Interviewer: A tryptophan sits among glycine-rich loops at this site on a Bacillus SMI1/KNR4 family protein.

The target is: MLVEDMILNYFRKYQDEDSVIYGTLTDEEVSYIERELNVKLPDSYKWYIKQFGTGGILGIWIEGGSPGEIEESTVIETTRTFQEQGLPDGYVVIVNHGPYLMVLDTNQMKDGECPVLNWSPYEDNTIYAKDHFFEYLLCEIIEGIDSFAE

The starting minibinder is: PKKSEVTFYNIRFNVFYYMRGHPGIDAKDVWKDVKDLLENGTLEETFEGLKKIAEKYGLPYEEVLAYLGNFVIEYHKRKEEEAKQ

In silico complex, binder last:
């Protein structure tokens, strides 16, 4: 079973009235985001935002695209905000938890994928989290099931 | 969605994320209390309410502010801007 199919099954099973999912993006809308951020995005994250835009299930909020309003995309706004606070070039903010962010380090692209890092504007170090966005996302889904589905 | 609604949803998700570190507390109860503050309070009333929430659930107020504080400021700023439109 493909990881994409696993994610779609989790969304089908756990999406509820509290889930926020913006909707699908076109290929052109995904390309717009890449151009505005001046990066190549990993294939896994592009698949995610193409399916769901912005948001998620189980208390997950992934910054992404805003279908039909692509210039107002959450990932663009948030990444630019933190660039003003020292976010390195090539980092893309996908989650803002408050004390720290989860970012894609597109400077480490390998075979269409890059790592997910924990970055903070308040501390002078970056913490490795996962090698692959799908690995990160599946861990968050499992954690969300344990927290909410009990 | 309006920009304030985006912030509102971000606050909800950050409450649930923060509460993963406090499994003895029902995150839905915390969110209900925070939601009521956001919907009914001014900026200052919301911060006073967050202090009371921290006391109610035995949470360090410094952590509550770290996860929620900047988003609360952003939420009220966006609500004010939208009220002018």
């Amino acid at each position: 079973m493909l990881v994409e199919d696993m994610i779609l099954n989790y969304f089908r099973k756990y999406q509820d009235e509290d889930s926020v999912i913006y909707g699908t993006l076109t290929d052109e809308e995904v390309s717009y985001i890449e151009r505005e951020l001046n990066v190549k995005l990993p294939d896994s994250y592009k698949w995610y935002i193409k399916q769901f835009g912005t948001g998620g299930i189980l208390g997950i909020w992934i910054e992404g695209g805003s279908p039909g309003e692509i210039e107002e995309s959450t990932v663009i706004e948030t990444t630019r905000t933190f660039q003003e606070q020292g976010l390195p070039d090539g980092y893309v903010v996908i989650v803002n938890h408050g004390p720290y962010l989860m970012v894609l380090d597109t400077n480490q692209m390998k075979d269409g994928e890059c790592p997910v890092l924990n970055w903070s504007p308040y501390e002078d170090n970056t913490i490795y989290a996962k090698d692959h966005f799908f690995e990160y996302l599946l861990c968050e889904i499992i954690e969300g099931i344990d927290s909410f589905a009990e | 969605p309006k920009k304030s609604e985006v912030t509102f949803y971000n606050i909800r998700f950050n409450v649930f994320y923060y509460m993963r570190g406090h499994p003895g507390i029902d995150a839905k109860d915390v969110w209900k209390d925070v939601k009521d503050l956001l919907e009914n309070g001014t900026l200052e009333e919301t911060f006073e309410g967050l202090k009371k929430i921290a006391e109610k659930y035995g949470l360090p107020y410094e952590e509550v502010l770290a996860y929620l504080g900047n988003f609360v400021i952003e939420y009220h700023k966006r609500k004010e801007e939208e009220a002018k439109q």

What meets that tryptophan?

Designer: The binder's first helix lies across it, at target Trp61. All structures and binding effects here are model predictions, so experiments might disagree. Each trial alters the parent, the best binder so far.

Interviewer: Binder Arg20 pairs with target Glu140 and touches Glu143. Where does Arg20→Asn land relative to the parent?

Designer: Below it, as predicted. Short, neutral asparagine only grazes target Glu143 and Ser147; the lost salt bridge probably matters.

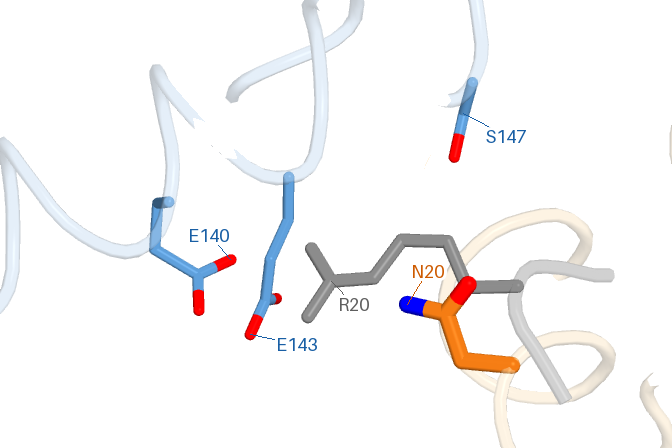
Arg20→Asn near Glu140, Glu143 and Ser147, with the old side chain gray, the new orange and target residues blue. These views use one predicted model apiece and draw its polar contacts as dashes; some don't hold up in repeat predictions, and the text doesn't count them.

Interviewer: Arg12 pairs with target Asp18, and Asn14 touches His97. Does Arg12→Leu/Asn14→Asp affect binding?

Designer: Predicted binding weakens greatly, leaving no reliable placement. Removing positive charge and adding negative may suit this acidic target poorly.

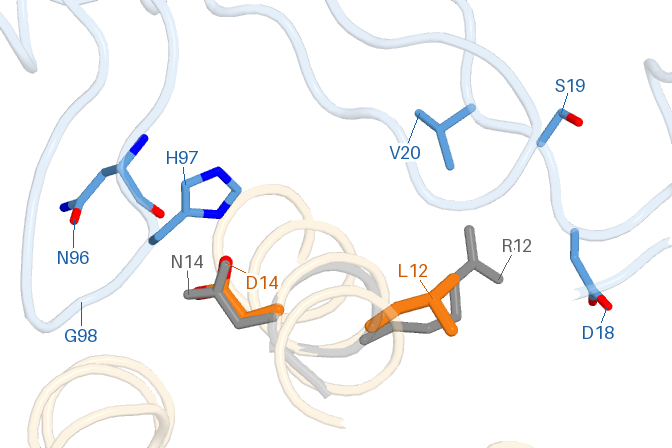
Arg12→Leu/Asn14→Asp overlaid on the parent's pose, near Asp18 and His97.

Interviewer: Pro1 touches target Tyr22; Tyr9, Val20 and Trp61; Phe13, Gly59 through Trp61; and Phe16, Phe148. Could Pro1→Ile/Tyr9→Ile/Phe13→Glu/Phe16→Ala tighten the hold?

Designer: No, the modelled hold stays similar. Ile9 keeps its partners and Glu13 still meets target Gly59 and Trp61, but the contacts don't explain why losing three rings costs so little.

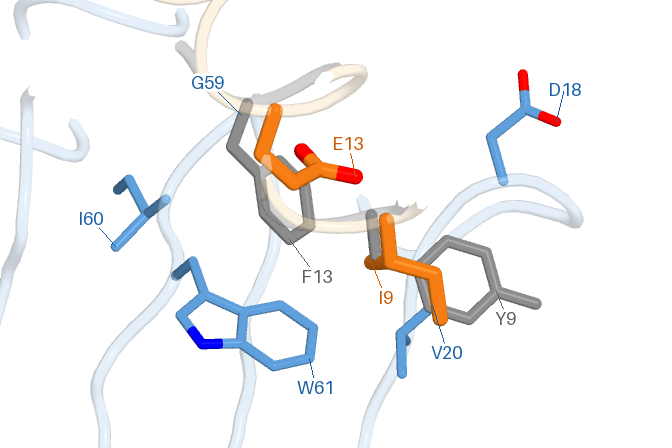
Phe13→Glu and Tyr9→Ile near Val20, Gly59 and Trp61.

Interviewer: Beyond Phe13, Tyr17 meets target His97 and Tyr100, Tyr67 meets Pro99, and Phe71 meets Asn96. Would Phe13→Ile/Tyr17→Phe/Tyr67→His/Phe71→Tyr compromise the hold?

Designer: Unlikely; it is predicted to stay about the same. The hydrogen bond to target Tyr100 goes, but most packing survives, which may suffice.

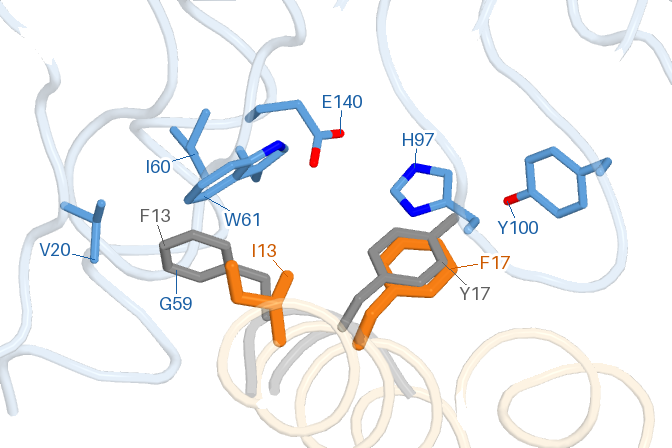
Phe13→Ile and Tyr17→Phe near Trp61, His97 and Tyr100.

Interviewer: Asn10 hydrogen-bonds to target Trp61, Arg12 pairs with Asp18, Tyr67 touches Pro99, and Asn70 grazes Tyr122. Does Asn10→Lys/Arg12→Met/Tyr67→Ala/Asn70→Val qualify as an improvement?

Designer: It does; predicted binding rises sharply, making this the parent. Lys10 lies against target Trp61, pairs with Glu63 and hydrogen-bonds to Thr78, while binder Lys28 picks up target Glu17. Met12 keeps only packing, and Ala67 and Val70 touch little. Lys10 plausibly drives the gain, but it isn't isolated.

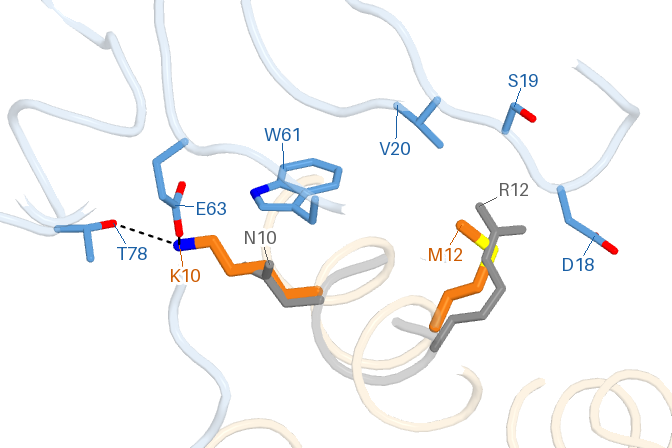
Asn10→Lys and Arg12→Met near Asp18, Trp61, Glu63 and Thr78.

Interviewer: Phe13 covers target Gly59 through Trp61, Asn14 bonds to Asn96's backbone, Lys28 pairs with Asp16 through Asp18, and Ala66 grazes Pro99. Which way does Phe13→Leu/Asn14→Val/Lys28→Asp/Ala66→Leu shift affinity?

Designer: Steeply downward in the prediction, with no dependable pose. Asp28 would face like charges, though any of these could contribute.

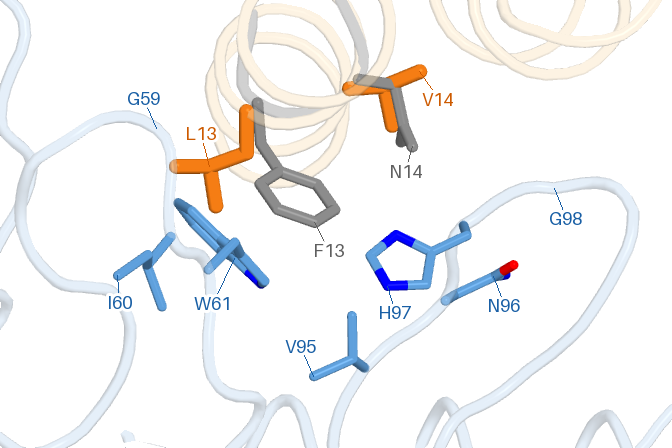
Phe13→Leu and Asn14→Val overlaid on the parent's pose, near Trp61 and Asn96.

Interviewer: Where does Phe13→Leu alone land, at that same loop?

Designer: Far below the parent, with the predicted docking uncertain. Glycine exposes the target's backbone, which a flat ring probably covers better than a branched chain.

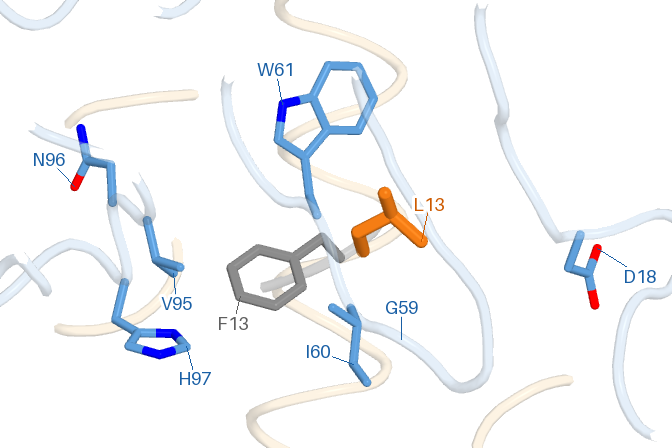
Phe13→Leu near Gly59, Ile60 and Trp61.

Interviewer: Asn14 bonds to target Asn96, and Arg20 to Glu140. Does Asn14→Val/Arg20→Asn affect binding?

Designer: It seems to: predicted binding collapses, and no clear arrangement emerges. Both polar links would presumably go.

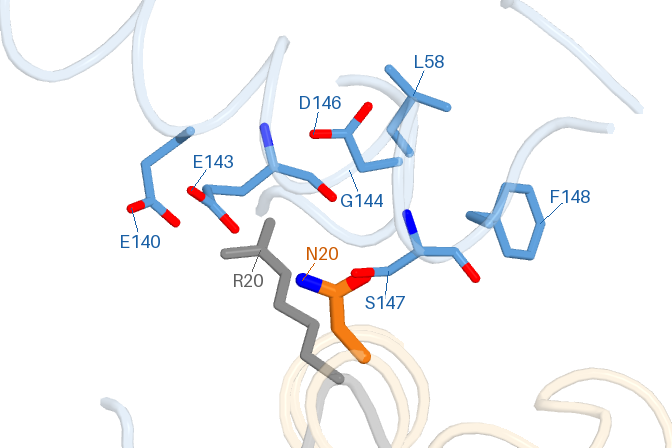
Arg20→Asn overlaid on the parent's pose, near Glu140, Glu143 and Ser147.

Interviewer: Could Phe13→Ile alone, against target Gly59 through Trp61, tighten the hold?

Designer: No, the modelled hold is far looser and the placement unreliable. Isoleucine was tolerated amid other replacements in the starting design, so this stronger parent may depend more on the ring.

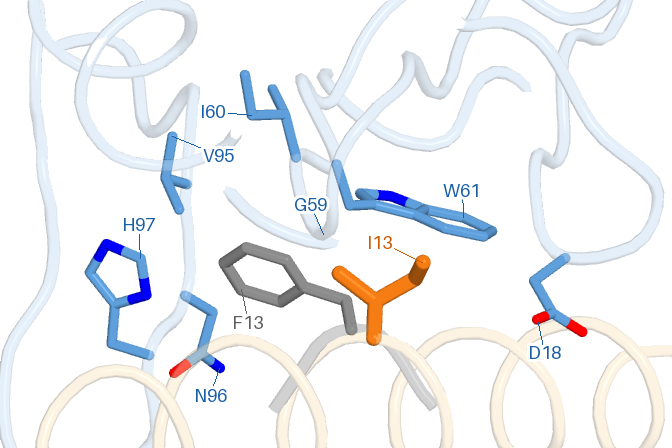
Phe13→Ile near Gly59, Ile60 and Trp61.

Interviewer: Tyr9 touches target Val20, Tyr22 and Trp61; Tyr17 meets His97 and Tyr100. Would Tyr9→Glu/Tyr17→Leu compromise the hold?

Designer: Yes, severely, by prediction, with no settled pose. Glutamate may suit that hydrophobic patch poorly, and leucine cannot hydrogen-bond to target Tyr100.

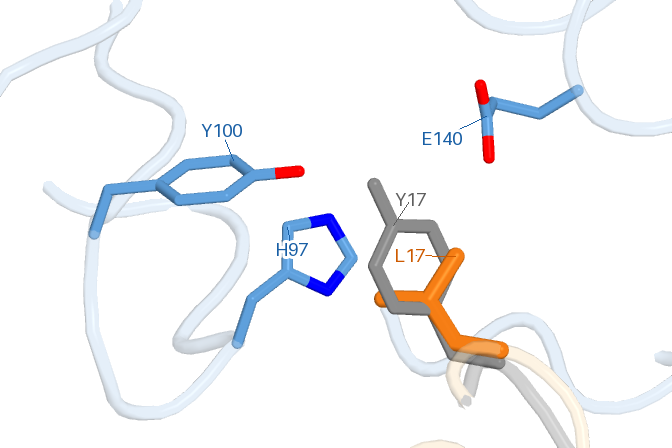
Tyr17→Leu overlaid on the parent's pose, near His97 and Tyr100.

Interviewer: Asn14 touches target His97 and bonds to Asn96's backbone. Does Asn14→Leu qualify as a gain?

Designer: It doesn't; predicted binding plunges and the docking becomes doubtful. Leucine is similar in size, which suggests the amide's hydrogen bonding matters.

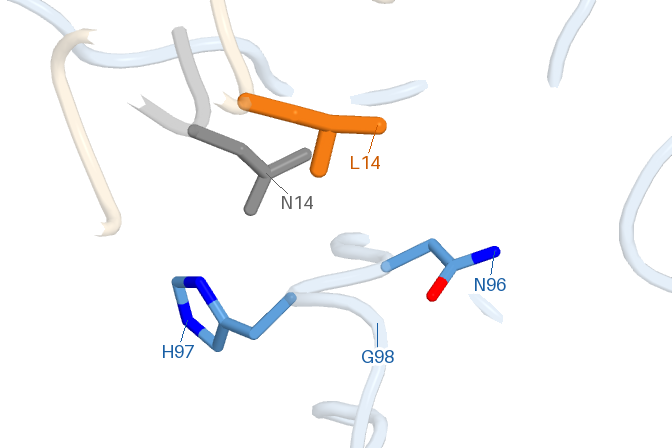
Asn14→Leu near Asn96, His97 and Gly98.

Interviewer: Met12 rests on target Asp18. Which way does Met12→Lys shift affinity?

Designer: Upward, in the model, and this becomes the parent. Lysine keeps the packing and restores a salt bridge to Asp18, the likely reason. Binder Lys3 also gains target Glu77.

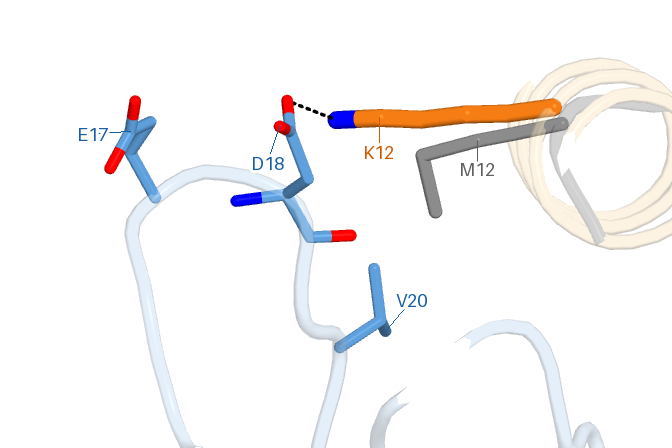
Met12→Lys near Glu17, Asp18 and Val20.

Interviewer: Val6 grazes target Trp61, Lys10 pairs with Glu63, Phe16 touches Asp18 and Phe148, and Ala27 grazes Phe148. Where does Val6→Ala/Lys10→Leu/Phe16→Lys/Ala27→Ser land?

Designer: Far below the parent, with no trustworthy predicted complex. Losing Lys10's charge or Phe16's ring could each explain it.

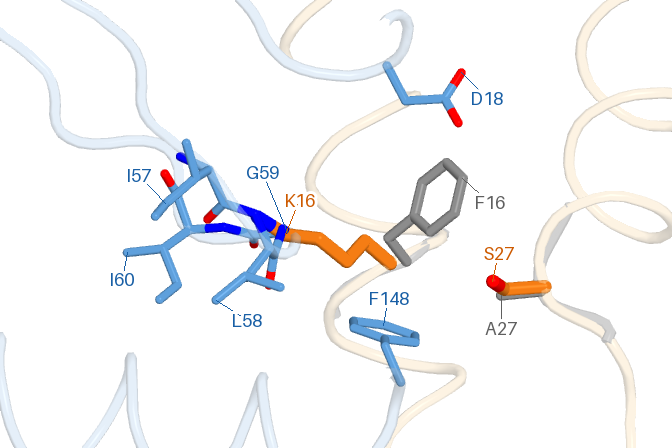
Phe16→Lys and Ala27→Ser overlaid on the parent's pose, near Asp18 and Phe148.

Interviewer: Pro1 touches target Tyr22, and Phe13 now also reaches Ser19, Val20 and Gly56. Does Pro1→Asn/Phe13→Met affect binding?

Designer: Predicted binding weakens. Asn1 makes a backbone hydrogen bond with target Glu69, but Met13 keeps only Gly59 and Trp61, and binder Asn14 loses its partners. Thinner packing is a likely cause.

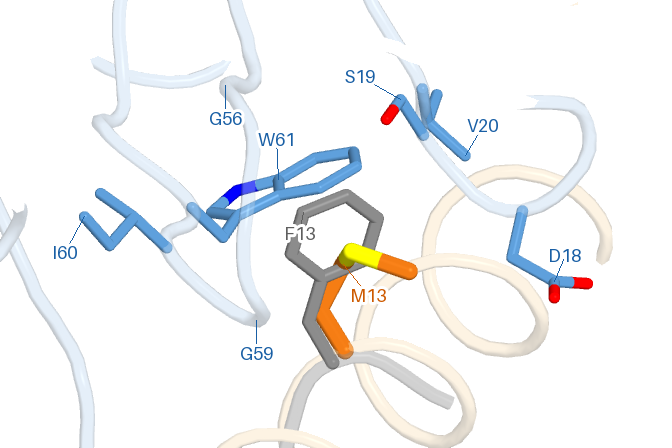
Phe13→Met near Val20, Gly59 and Trp61.

Interviewer: Phe13 fills its pocket, Lys51 has no steady partner, Phe71 touches target Asn96, and Arg78 pairs with Glu77. Could Phe13→Glu/Lys51→Arg/Phe71→His/Arg78→Asp tighten the hold?

Designer: No, it is predicted to be far looser, without a credible pose. Burying Glu13 may be costly in this parent, and Asp78 would face another acid.

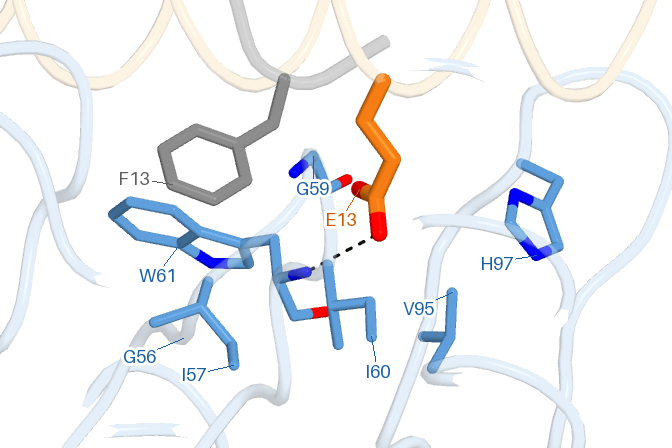
Phe13→Glu near Gly59, Ile60 and Trp61.

Interviewer: With Phe13 against target Trp61 and Arg78 paired with Glu77, would Phe13→Tyr/Arg78→Glu compromise the hold?

Designer: Yes, heavily, in the model. The binder shifts, Tyr13 hydrogen-bonds to target Glu140, and Glu78 loses contact. The hydroxyl may pull the ring out of place, but the charge reversal could also be responsible.

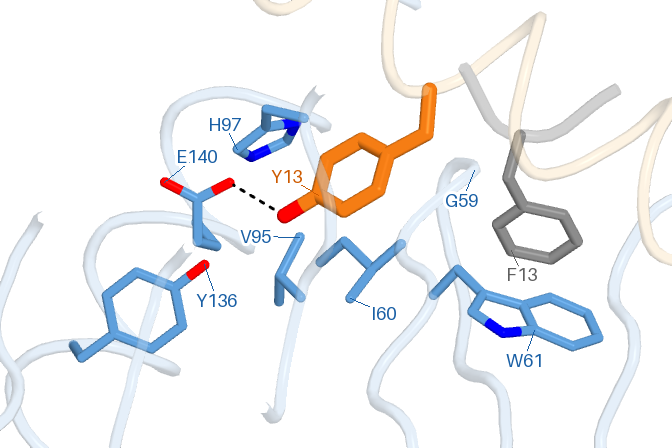
Phe13→Tyr near Trp61, His97 and Glu140.

Interviewer: Neither Lys51 nor Val70 steadily touches the target. Does Lys51→Glu/Val70→Asn qualify as an improvement?

Designer: It does; predicted binding rises, giving a new parent. The restored Asn70 hydrogen-bonds to target Tyr122, and binder Phe13 adds target Ile57. Glu51 stays off the interface, so the new bond is the likelier, though unisolated, cause.

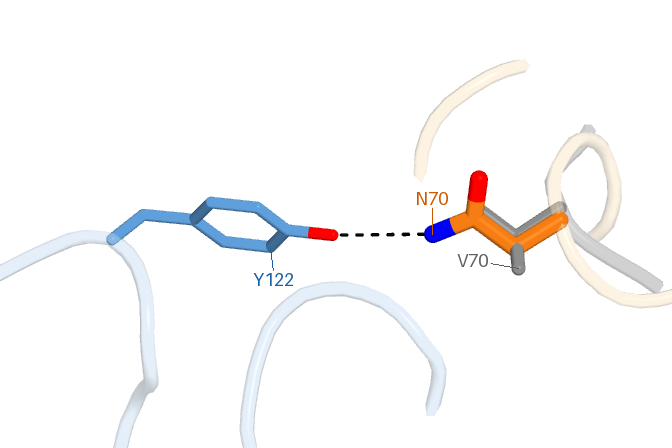
Val70→Asn near Tyr122.

Interviewer: Phe13 spans its target loops, and Phe71 touches Asn96. Which way does Phe13→Val/Phe71→Arg shift affinity?

Designer: Sharply downward, as modelled. Arg71 pairs with target Glu63, but Val13 reaches only Gly59 and Trp61. The salt bridge apparently cannot offset the lost packing.

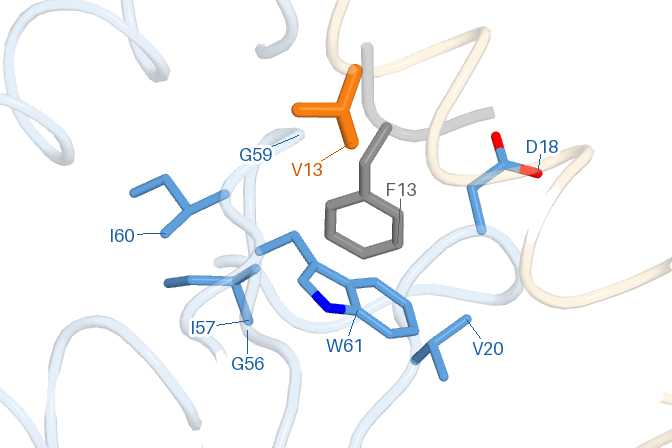
Phe13→Val near Val20, Gly59 and Trp61.

Interviewer: Ala66 touches target Pro99, and Phe71 touches Asn96. Where does Ala66→Glu/Phe71→Trp land?

Designer: Below the parent in predicted binding. Both keep their partners, but binder contacts with target Trp61, Thr78 and Ile57 slip. The added bulk may nudge the first helix.

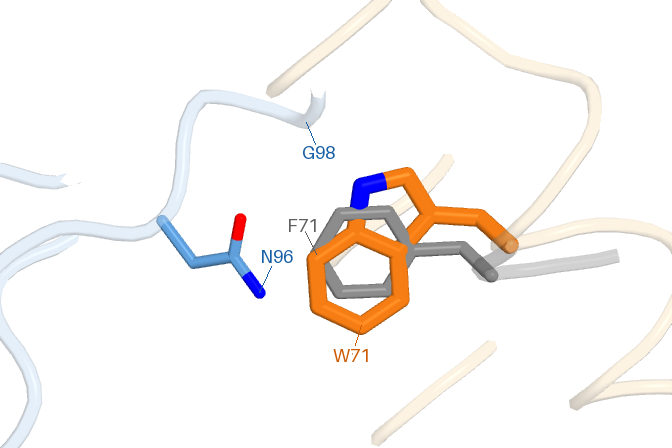
Phe71→Trp near Asn96 and Gly98.

Interviewer: Which design is best overall?

Designer: The one carrying Asn10→Lys/Arg12→Lys/Lys51→Glu/Tyr67→Ala, predicted to bind far better than the start, with a confidently modelled interface.

Its sequence is: PKKSEVTFYKIKFNVFYYMRGHPGIDAKDVWKDVKDLLENGTLEETFEGLEKIAEKYGLPYEEVLAALGNFVIEYHKRKEEEAKQ

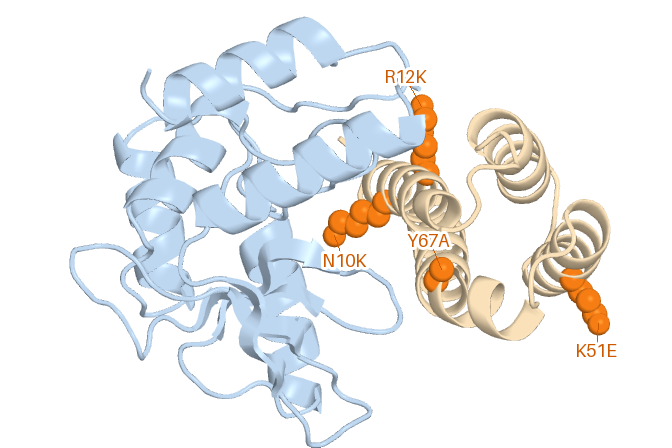
The final complex, with the target pale blue, the binder pale orange and side chains differing from the start as orange spheres.

Interviewer: What does this target want from a binder?

Designer: The predictions favor a first helix with an aromatic center and a positive rim. Binder Phe13 covers the loop leading to target Trp61, and Asn14 hydrogen-bonds to the backbone of target Asn96 and His97. Long, basic side chains meet the target's acids: Lys10 at Glu63, Lys12 at Asp18, Arg20 at Glu140 and Lys28 at Glu17 and Asp18. Binder Tyr9, Phe16, Tyr17, Asn70 and Phe71 add supporting contacts, though none is tested alone.

The predictions argue against branched replacements for Phe13 in the improved designs, a hydrophobic residue at 14, shortening Arg20 and, less certainly, placing acids opposite the target's own.